# Side-chain changes in a minibinder against ribosome-binding factor A

This site on ribosome-binding factor A from Spirochaetota mixes nonpolar side chains with charged ones across a helix, a strand and nearby loops. A binder has to cover the greasy surface while leaving charges and backbone groups with either water or a suitable partner.

Target sequence: MNSSLRRQRLNRLICIEISKLLQKDLKDPRFDGEFITITRAEIKDDQKNADVFFTVLDHKKKKKIAEAFNSASAFIMRRLADVIKIRYIPVLHFFYDHDLKEADRIVDIINKEAKG

Starting minibinder, 72 residues: ESERLRRLRRAFKDLSKEYYGVRAAYLEAQGRGNSPEEDAAFRATLAEIHERLEVLQRQIDEEAERVARAAQ

A model of the two together, with the target as the first chain:
């Protein structure tokens, strides 16, 4: 298996599984009432660290949401370990996504193509 | 206290769950190589839900402000 393709597949799985956790398992009240999207994940070459990027509809909440994610990082890693069958679950670092070009192109592309 | 605010927040929560479910399905379909037609349908659905979430967010913000002013 090509290491680039394996990494891309793992990045997608991380986004999917964290999105599922947001729907039902993350109980920090800072998530309540907020619309949050996991836009992309970037596993580093060492496969021991990953950057996870998110957006929140109410942009004034981005700092609070980042703090909530990073405080929950160990819990999220344990839940990913239950679902994703890989030898090492990377340490997760959460950041607000100022650039939506990669994993969440859906919103960006549709907005630009709404004229046509 | 506000009945309207409670209804708006519930609608927002339900619509958010709908968005998340559709997005998860879309990402899984992309990994399997969906057709251009399926891809376009997913994108259109997600965009419509996102627009509705934006409308609901504005309505919630306005109603919450109205309620907060009434409590002063």
């Amino acid at each position: 298996m090509n290491s680039s393709l394996r990494r891309q597949r793992l990045n997608r799985l991380i986004c999917i599984e964290i999105s599922k956790l947001l729907q039902k398992d993350l109980k920090d009240p800072r998530f309540d009432g907020e619309f949050i999207t996991i836009t992309r994940a970037e596993i580093k070459d060492d496969q021991k660290n990953a950057d996870v990027f998110f957006t929140v509809l109410d942009h004034k909440k981005k700092k609070k949401i980042a703090e909530a994610f990073n405080s929950a990082s160990a819990f999220i890693m344990r839940r990913l370990a239950d679902v994703i069958k890989i030898r090492y679950i990377p340490v997760l670092h959460f950041f607000y996504d100022h650039d939506l070009k990669e994993a969440d192109r859906i919103v960006d592309i549709i907005n630009k193509e709404a004229k046509g | 206290e506000s009945e309207r605010l409670r209804r708006l927040r519930r609608a927002f929560k339900d619509l958010s769950k709908e968005y998340y479910g559709v997005r998860a399905a879309y990402l899984e379909a992309q990994g399997r190589g969906n057709s251009p037609e399926e891809d376009a349908a997913f994108r259109a659905t997600l965009a419509e839900i996102h627009e509705r979430l934006e409308v609901l967010q504005r309505q919630i913000d306005e109603e919450a402000e109205r309620v907060a002013r009434a409590a002063q």

At the start, binder Phe12 and Tyr19 in helix 1, with His50 and Leu53 in helix 2, gather around the target's loop residue Phe35. Binder Tyr20 and Arg23 hydrogen-bond to the backbone of the target strand, and binder Leu27 meets the target helix.

All structures and binding effects described here are predicted by computation, and none has been measured in a laboratory. Each trial changes the binder and is compared with the running best, which is initially the starting design.

## Trial 1: p.Arg43Lys

The change p.Arg43Lys is predicted to be neutral. Binder Arg43, in helix 2, has no lasting contact with the target, whereas lysine rests against target Ile110. The positive charge is preserved, and the added contact apparently contributes little. The starting design remains the running best.

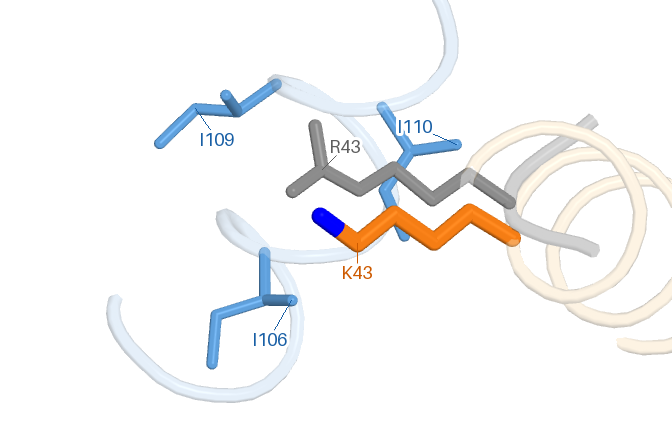
The p.Arg43Lys site, with the old side chain in gray, the new one in orange, and target Ile106, Ile109 and Ile110 in blue. Here and below, any dashes link polar atoms that lie close in one sampled model; the text goes by what most predictions agree on, which may be fewer bonds.

## Trial 2: p.Ala24Val

With p.Ala24Val, computed binding goes up. Alanine at this helix 1 position makes no steady contact, but the larger valine reaches target Lys20, plausibly along the nonpolar stretch of its side chain. Elsewhere, binder Lys13 gains a salt bridge with target Asp25, and binder Lys17 gains a backbone hydrogen bond to target Gln23. The benefit may therefore include a better seating of the whole helix. Val24 is carried forward.

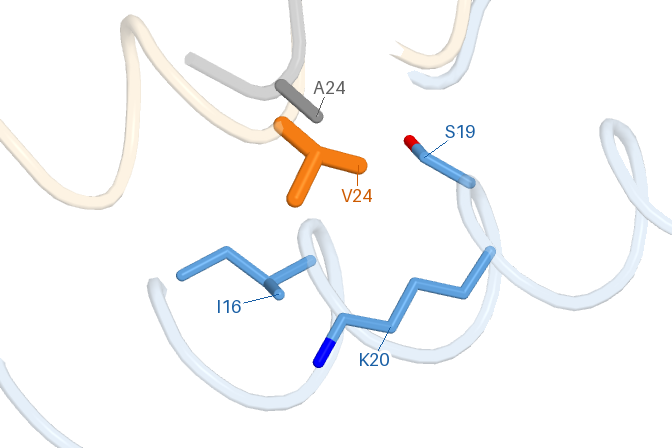
The p.Ala24Val change beside target Ile16, Ser19 and Lys20.

## Trial 3: p.Lys13Tyr

The p.Lys13Tyr variant is predicted to bind more weakly. Binder Lys13 pairs with Asp25 in a target loop, while the uncharged tyrosine finds no regular partner. Losing the salt bridge with nothing in return is the likely cost, and lysine stays.

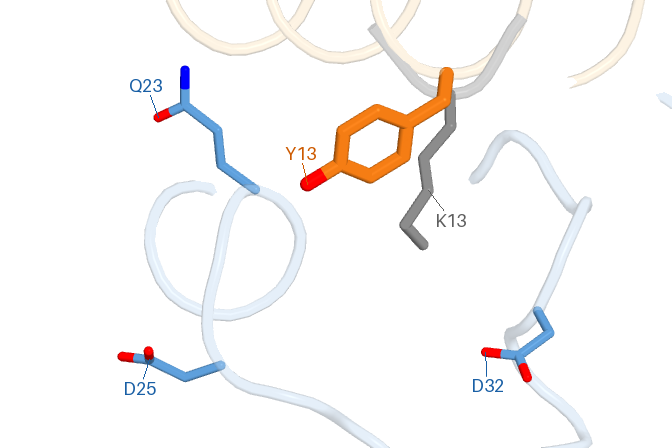
Target Gln23, Asp25 and Asp32 around p.Lys13Tyr.

## Trial 4: p.Ser16Gln

The change p.Ser16Gln is predicted to be strongly deleterious. Binder Ser16 lies against target Phe35. Glutamine keeps that contact and adds a hydrogen bond to the backbone of target Glu34, so the contacts alone do not explain the result. One possibility is that a long polar side chain is costly to fit into this space. Serine is retained.

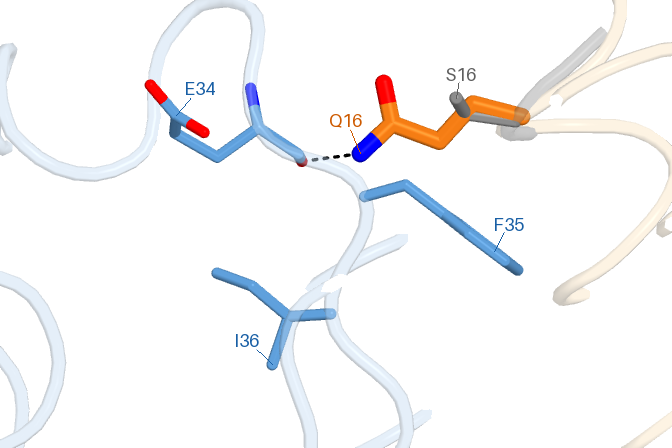
A view of p.Ser16Gln with target Glu34, Phe35 and Ile36.

## Trial 5: p.Phe12Trp

With p.Phe12Trp, computed binding goes down sharply. Binder Phe12 spans the nonpolar target residues Phe35 and Leu57. Tryptophan still meets Phe35 but trades Leu57 for target Gly33 and Glu34, and binder Lys17 stops resting against target Gln23. The larger ring seems to settle on a more polar part of the loop, which suits it less well. Phe12 stays.

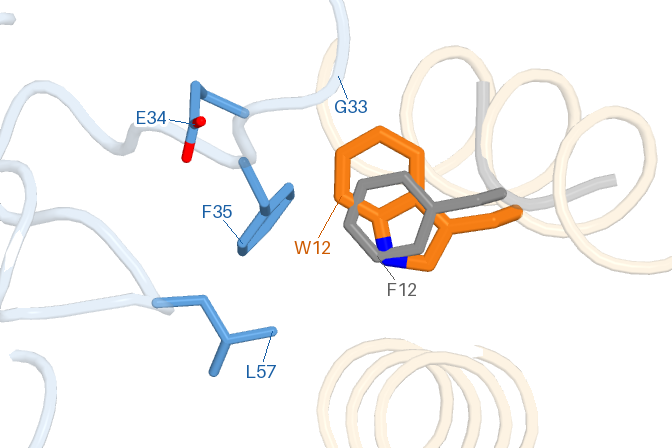
The p.Phe12Trp change among target Gly33, Glu34, Phe35 and Leu57.

## Trial 6: p.Lys17Tyr + p.Val24Tyr

Together, p.Lys17Tyr + p.Val24Tyr are predicted to impair binding severely. Like the lysine, binder Tyr17 lies against target Gln23, though its hydrogen bond now goes to that residue's backbone. Binder Tyr24 meets target Ile16 in place of Lys20. The binder also loses the Lys13 salt bridge, the contact of Tyr20 with target Leu22, and that of Leu27 with target Cys15. The added bulk may displace helix 1, but neither tyrosine can be singled out. Neither is kept.

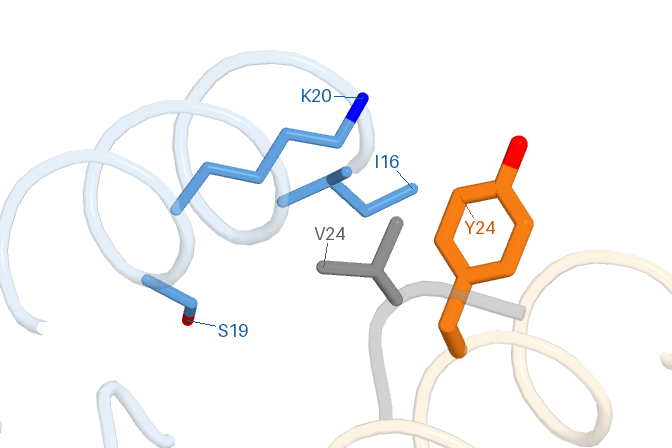
The p.Val24Tyr half of the pair, with target Ile16, Ser19 and Lys20.

## Trial 7: p.Tyr19Leu

The change p.Tyr19Leu is predicted to be very harmful. Binder Tyr19 sits against target Phe35, and with leucine the binder can no longer be placed reliably, so its new contacts are unknown. Leucine is nonpolar but lacks tyrosine's flat ring, reach and hydroxyl, which suggests that hydrophobicity alone is insufficient here. The running best keeps Tyr19.

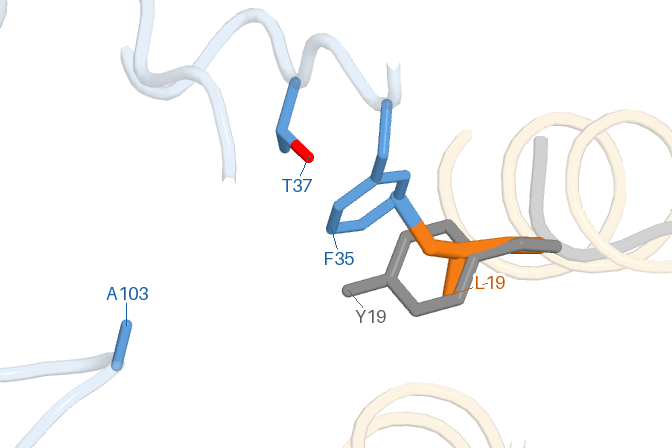
Target Phe35, Thr37 and Ala103 near p.Tyr19Leu.

## Trial 8: p.Leu27Val

The p.Leu27Val variant is predicted to bind far more weakly. Binder Leu27 covers Cys15 and Ile16 on the target helix, whereas valine keeps Ile16 but exchanges Cys15 for target Arg12. Further along helix 1, binder Lys13 and Lys17 lose their links to target Asp25 and Gln23. A shorter side chain that branches next to the backbone may alter how the helices lie together. The change is dropped.

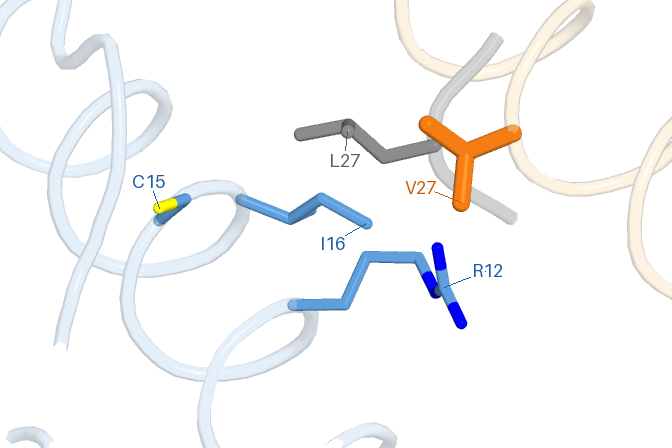
The p.Leu27Val change facing target Arg12, Cys15 and Ile16.

## Trial 9: p.Gly31His

With p.Gly31His, computed binding goes down steeply. Binder Gly31 only grazes target Arg12, while histidine presses against target Arg9, Arg12, Leu13 and Ile16. Binder Glu28 also gains contact with target Ile16, yet binder Lys13 and Lys17 let go of target Asp25 and Gln23. The ring may act as a wedge, making local contacts at the expense of distant ones. Glycine stays.

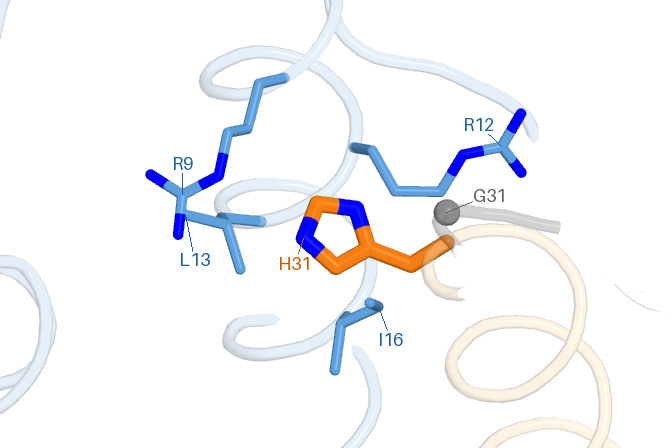
A view of p.Gly31His with target Arg9, Arg12, Leu13 and Ile16.

## Trial 10: p.Ser16Val + p.Tyr19Leu

The pair p.Ser16Val + p.Tyr19Leu is predicted to be highly deleterious. Both original residues contact target Phe35, and the variant has no dependable bound arrangement. Since p.Tyr19Leu behaves the same way alone, it could account for the whole result, leaving the effect of Val16 unknown. Both changes are discarded.

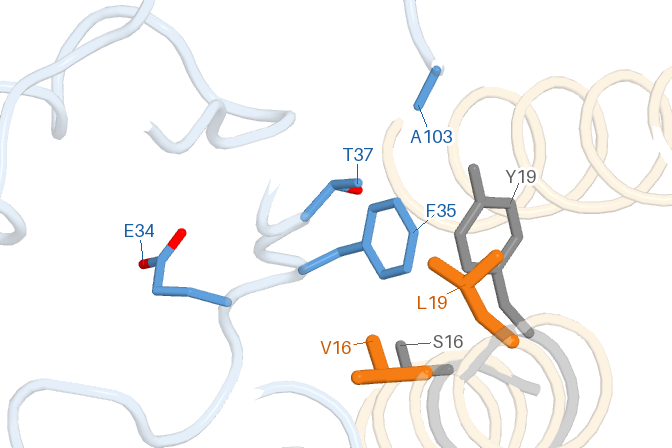
The p.Ser16Val + p.Tyr19Leu variant laid onto the earlier design's pose, with target Glu34, Phe35, Thr37 and Ala103.

## Trial 11: p.Gln30Glu

The change p.Gln30Glu leaves computed binding about level. Binder Gln30 brushes target Arg12, and glutamate turns this into a salt bridge. The attraction may be offset by the cost of drawing both charges away from water. The running best is unchanged.

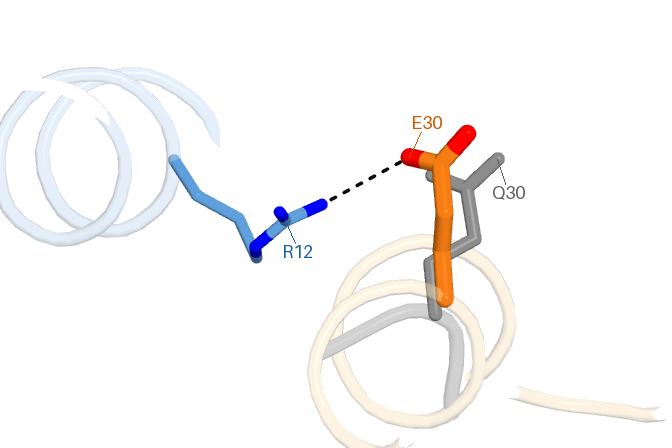
The p.Gln30Glu change next to target Arg12.

## Trial 12: p.Glu51Asn

In helix 2, p.Glu51Asn is predicted to be harmless, with no gain. Binder Glu51 has no persistent target partner, and asparagine makes only glancing contact with target Asn111. The position seems too peripheral for its charge to matter much, and Glu51 stays.

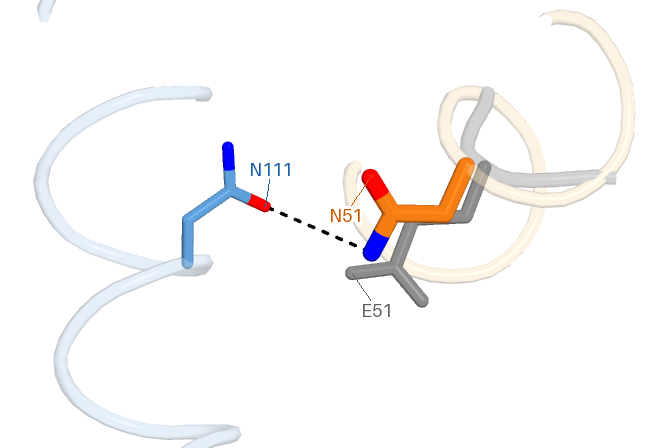
Target Asn111 beside p.Glu51Asn.

## Trial 13: p.Leu27Ile

The change p.Leu27Ile is predicted to impair binding. Like valine, isoleucine contacts target Arg12 and Ile16, where leucine contacts Cys15 and Ile16. Isoleucine matches leucine in size, so the position of the branch is the likely problem. Its extra carbon may explain why it fares less badly than valine. Leucine is retained.

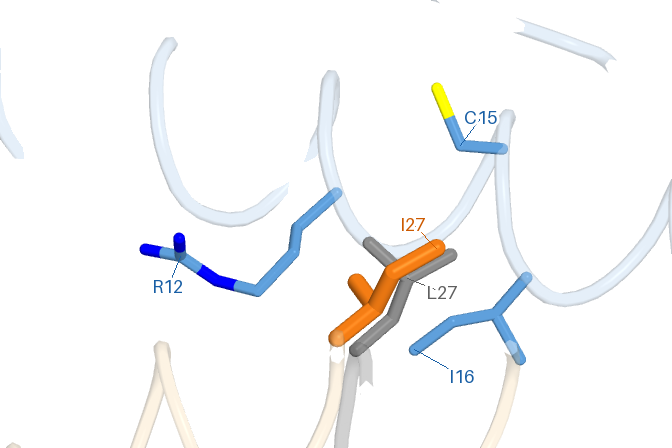
The p.Leu27Ile change opposite target Arg12, Cys15 and Ile16.

## Trial 14: p.Arg23Phe

The p.Arg23Phe variant is predicted to bind about as tightly as the running best. Binder Arg23 lies along target Thr37 and hydrogen-bonds to the backbone of target Ile38. Phenylalanine has no side-chain donor and instead meets target Ser19 and Ile109. The new packing may roughly repay the lost strand contacts. The change is not adopted.

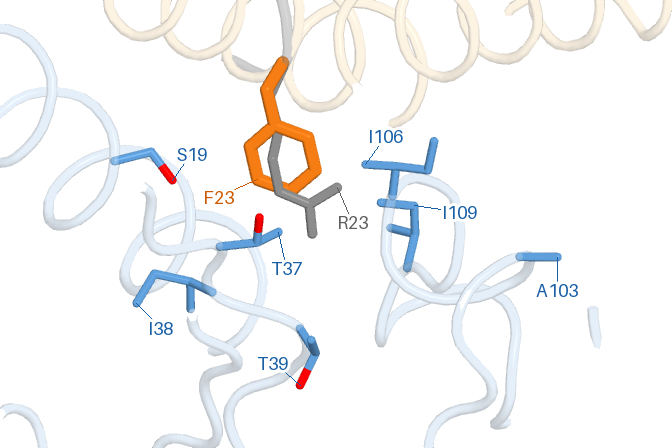
A view of p.Arg23Phe with target residues including Ser19, Thr37, Ile38 and Ile109.

## Trial 15: p.Leu27Gln + p.Leu53Lys

With p.Leu27Gln + p.Leu53Lys, computed binding goes down a long way. Binder Leu27 covers target Cys15 and Ile16, binder Leu53 meets target Phe35, and the variant cannot be positioned on the target with any certainty. Putting polar or charged groups against these nonpolar patches is a plausible cause, though the share of each change is unknown. Both leucines stay.

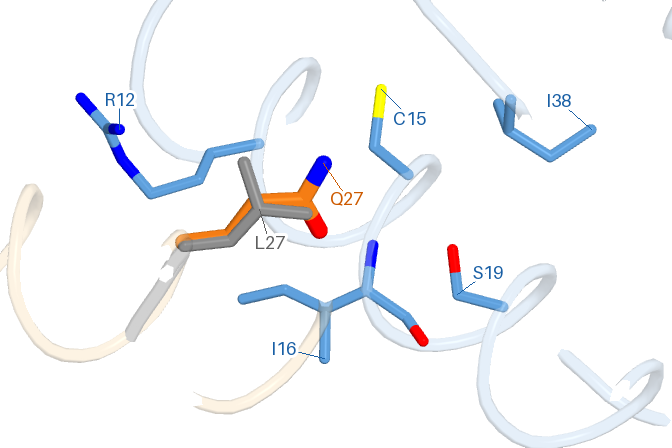
The p.Leu27Gln change, with the variant laid onto the earlier design's pose, near target Arg12, Cys15, Ile16, Ser19 and Ile38.

## Trial 16: p.Arg23Tyr + p.Ala41Ser

The pair p.Arg23Tyr + p.Ala41Ser is predicted to improve binding. Binder Tyr23 preserves arginine's contact with target Thr37 and its hydrogen bond to the backbone of target Ile38. Binder position 41, in helix 2, has no steady contact as either alanine or serine.

The partners are the same, so they do not explain the gain. Tyrosine may supply the hydrogen bond from a more rigid, uncharged side chain, through a hydroxyl that phenylalanine lacks. However, neither change is tested alone, so neither can take the credit. Both join Val24 in the running best.

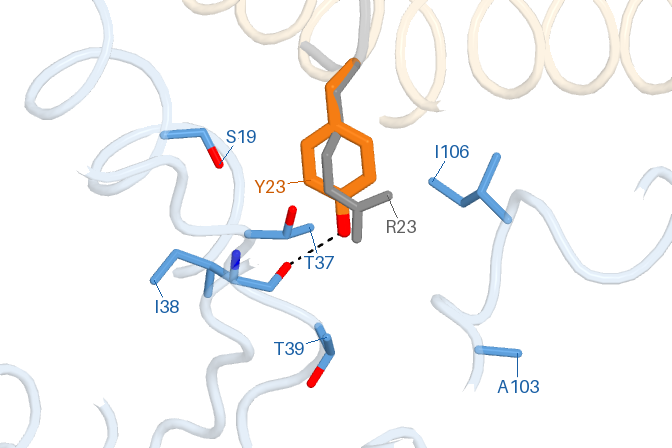
The p.Arg23Tyr change with target residues including Ser19, Thr37, Ile38 and Thr39.

## Trial 17: p.Gln30Glu + p.Val67Ile

The combination p.Gln30Glu + p.Val67Ile is predicted to be neutral. This time binder Glu30 only skims target Arg12, as glutamine does, which suggests that the salt bridge of trial 11 is easily lost. Neither valine nor isoleucine at binder position 67 engages the target steadily. Binder His50 loses contact with target Phe35 at no evident net cost. Neither change is carried forward.

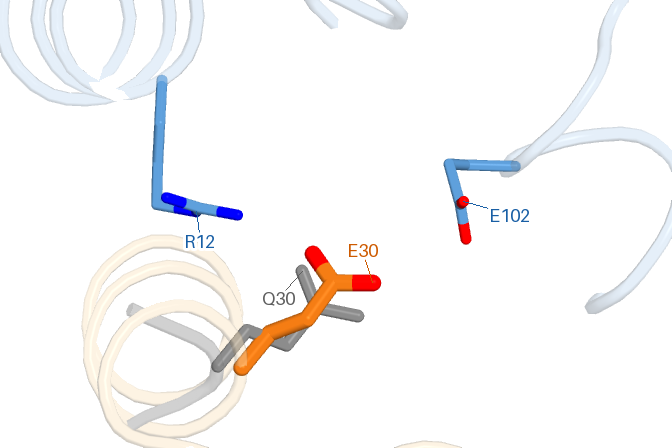
Target Arg12 and Glu102 near p.Gln30Glu.

## Trial 18: p.Arg43Lys + p.Glu54Lys

With p.Arg43Lys + p.Glu54Lys, computed binding is essentially unchanged. Binder Lys43 again reaches target Ile110, where arginine has no steady partner. Binder position 54 stays at the fringe of target Leu57 despite its reversed charge, and binder His50 again leaves target Phe35. These helix 2 contacts appear to carry little weight, and the running best stands.

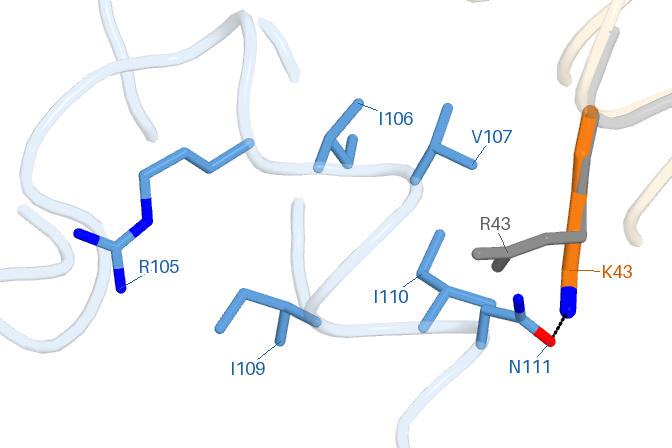
The p.Arg43Lys change with target residues including Ile106, Ile109 and Ile110.

## Trial 19: p.Leu27Tyr

The change p.Leu27Tyr is predicted to be severely harmful. Tyrosine keeps leucine's contacts with target Cys15 and Ile16 and adds target Arg12, while binder Tyr23 gains target Ser19. Nothing in these contacts accounts for the drop, although the ring may crowd the site or bury its hydroxyl unfavorably. Leu27 is kept.

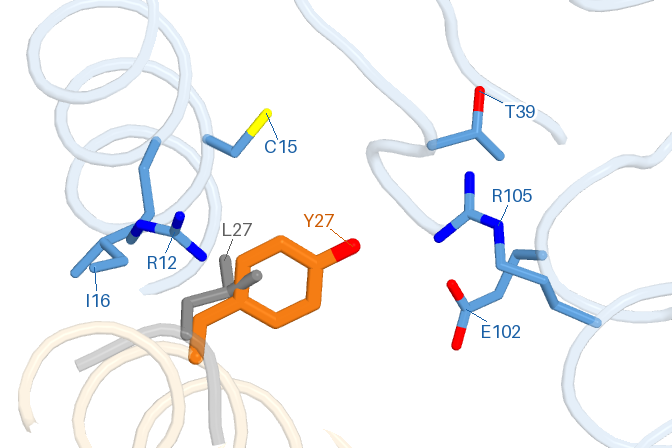
A view of p.Leu27Tyr with target residues including Arg12, Cys15 and Ile16.

## The resulting design: p.Arg23Tyr + p.Ala24Val + p.Ala41Ser

The best design overall carries p.Arg23Tyr + p.Ala24Val + p.Ala41Ser. It is predicted to bind far more tightly than the starting design, and its interface is modelled with confidence.

Final sequence: ESERLRRLRRAFKDLSKEYYGVYVAYLEAQGRGNSPEEDASFRATLAEIHERLEVLQRQIDEEAERVARAAQ

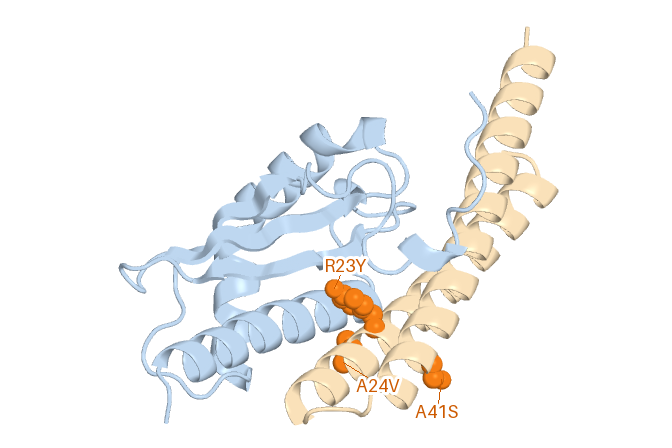
The whole final complex, with the target in pale blue, the binder in pale orange, and the side chains that differ from the start as orange spheres.

## What this target wants from a binder

The predictions favor an interface carried mainly by helix 1. Around target Phe35, they prefer binder Phe12 to tryptophan, the small Ser16 to glutamine, and the aromatic Tyr19 to leucine. Helix 2 borders this patch, with binder His50 and Leu53 on target Phe35 and binder Gln57 on target Leu57.

Along the target strand, the favored design has side chains that hydrogen-bond to the backbone: binder Tyr20 to target Ile36, and binder Tyr23 to target Ile38. Tyr20 is never varied, and the support for Tyr23 is shared with Ser41.

Against the target helix, the predictions favor modest nonpolar side chains of a particular shape. Valine does better than alanine at binder position 24, and leucine does better than valine, isoleucine or tyrosine at position 27, while Gly31 appears to leave useful clearance. Binder Lys13 is favored opposite target Asp25, and the link from binder Lys17 to target Gln23 accompanies the improved designs.

The changes tried at binder positions 30, 43, 51, 54 and 67 make little computed difference. The predictions argue against extra bulk at positions 12, 16, 27 and 31, against leucine at position 19, and against making positions 27 and 53 polar together. They also caution against enlarging a side chain merely to touch more of the target, especially when established contacts further along the helix are lost.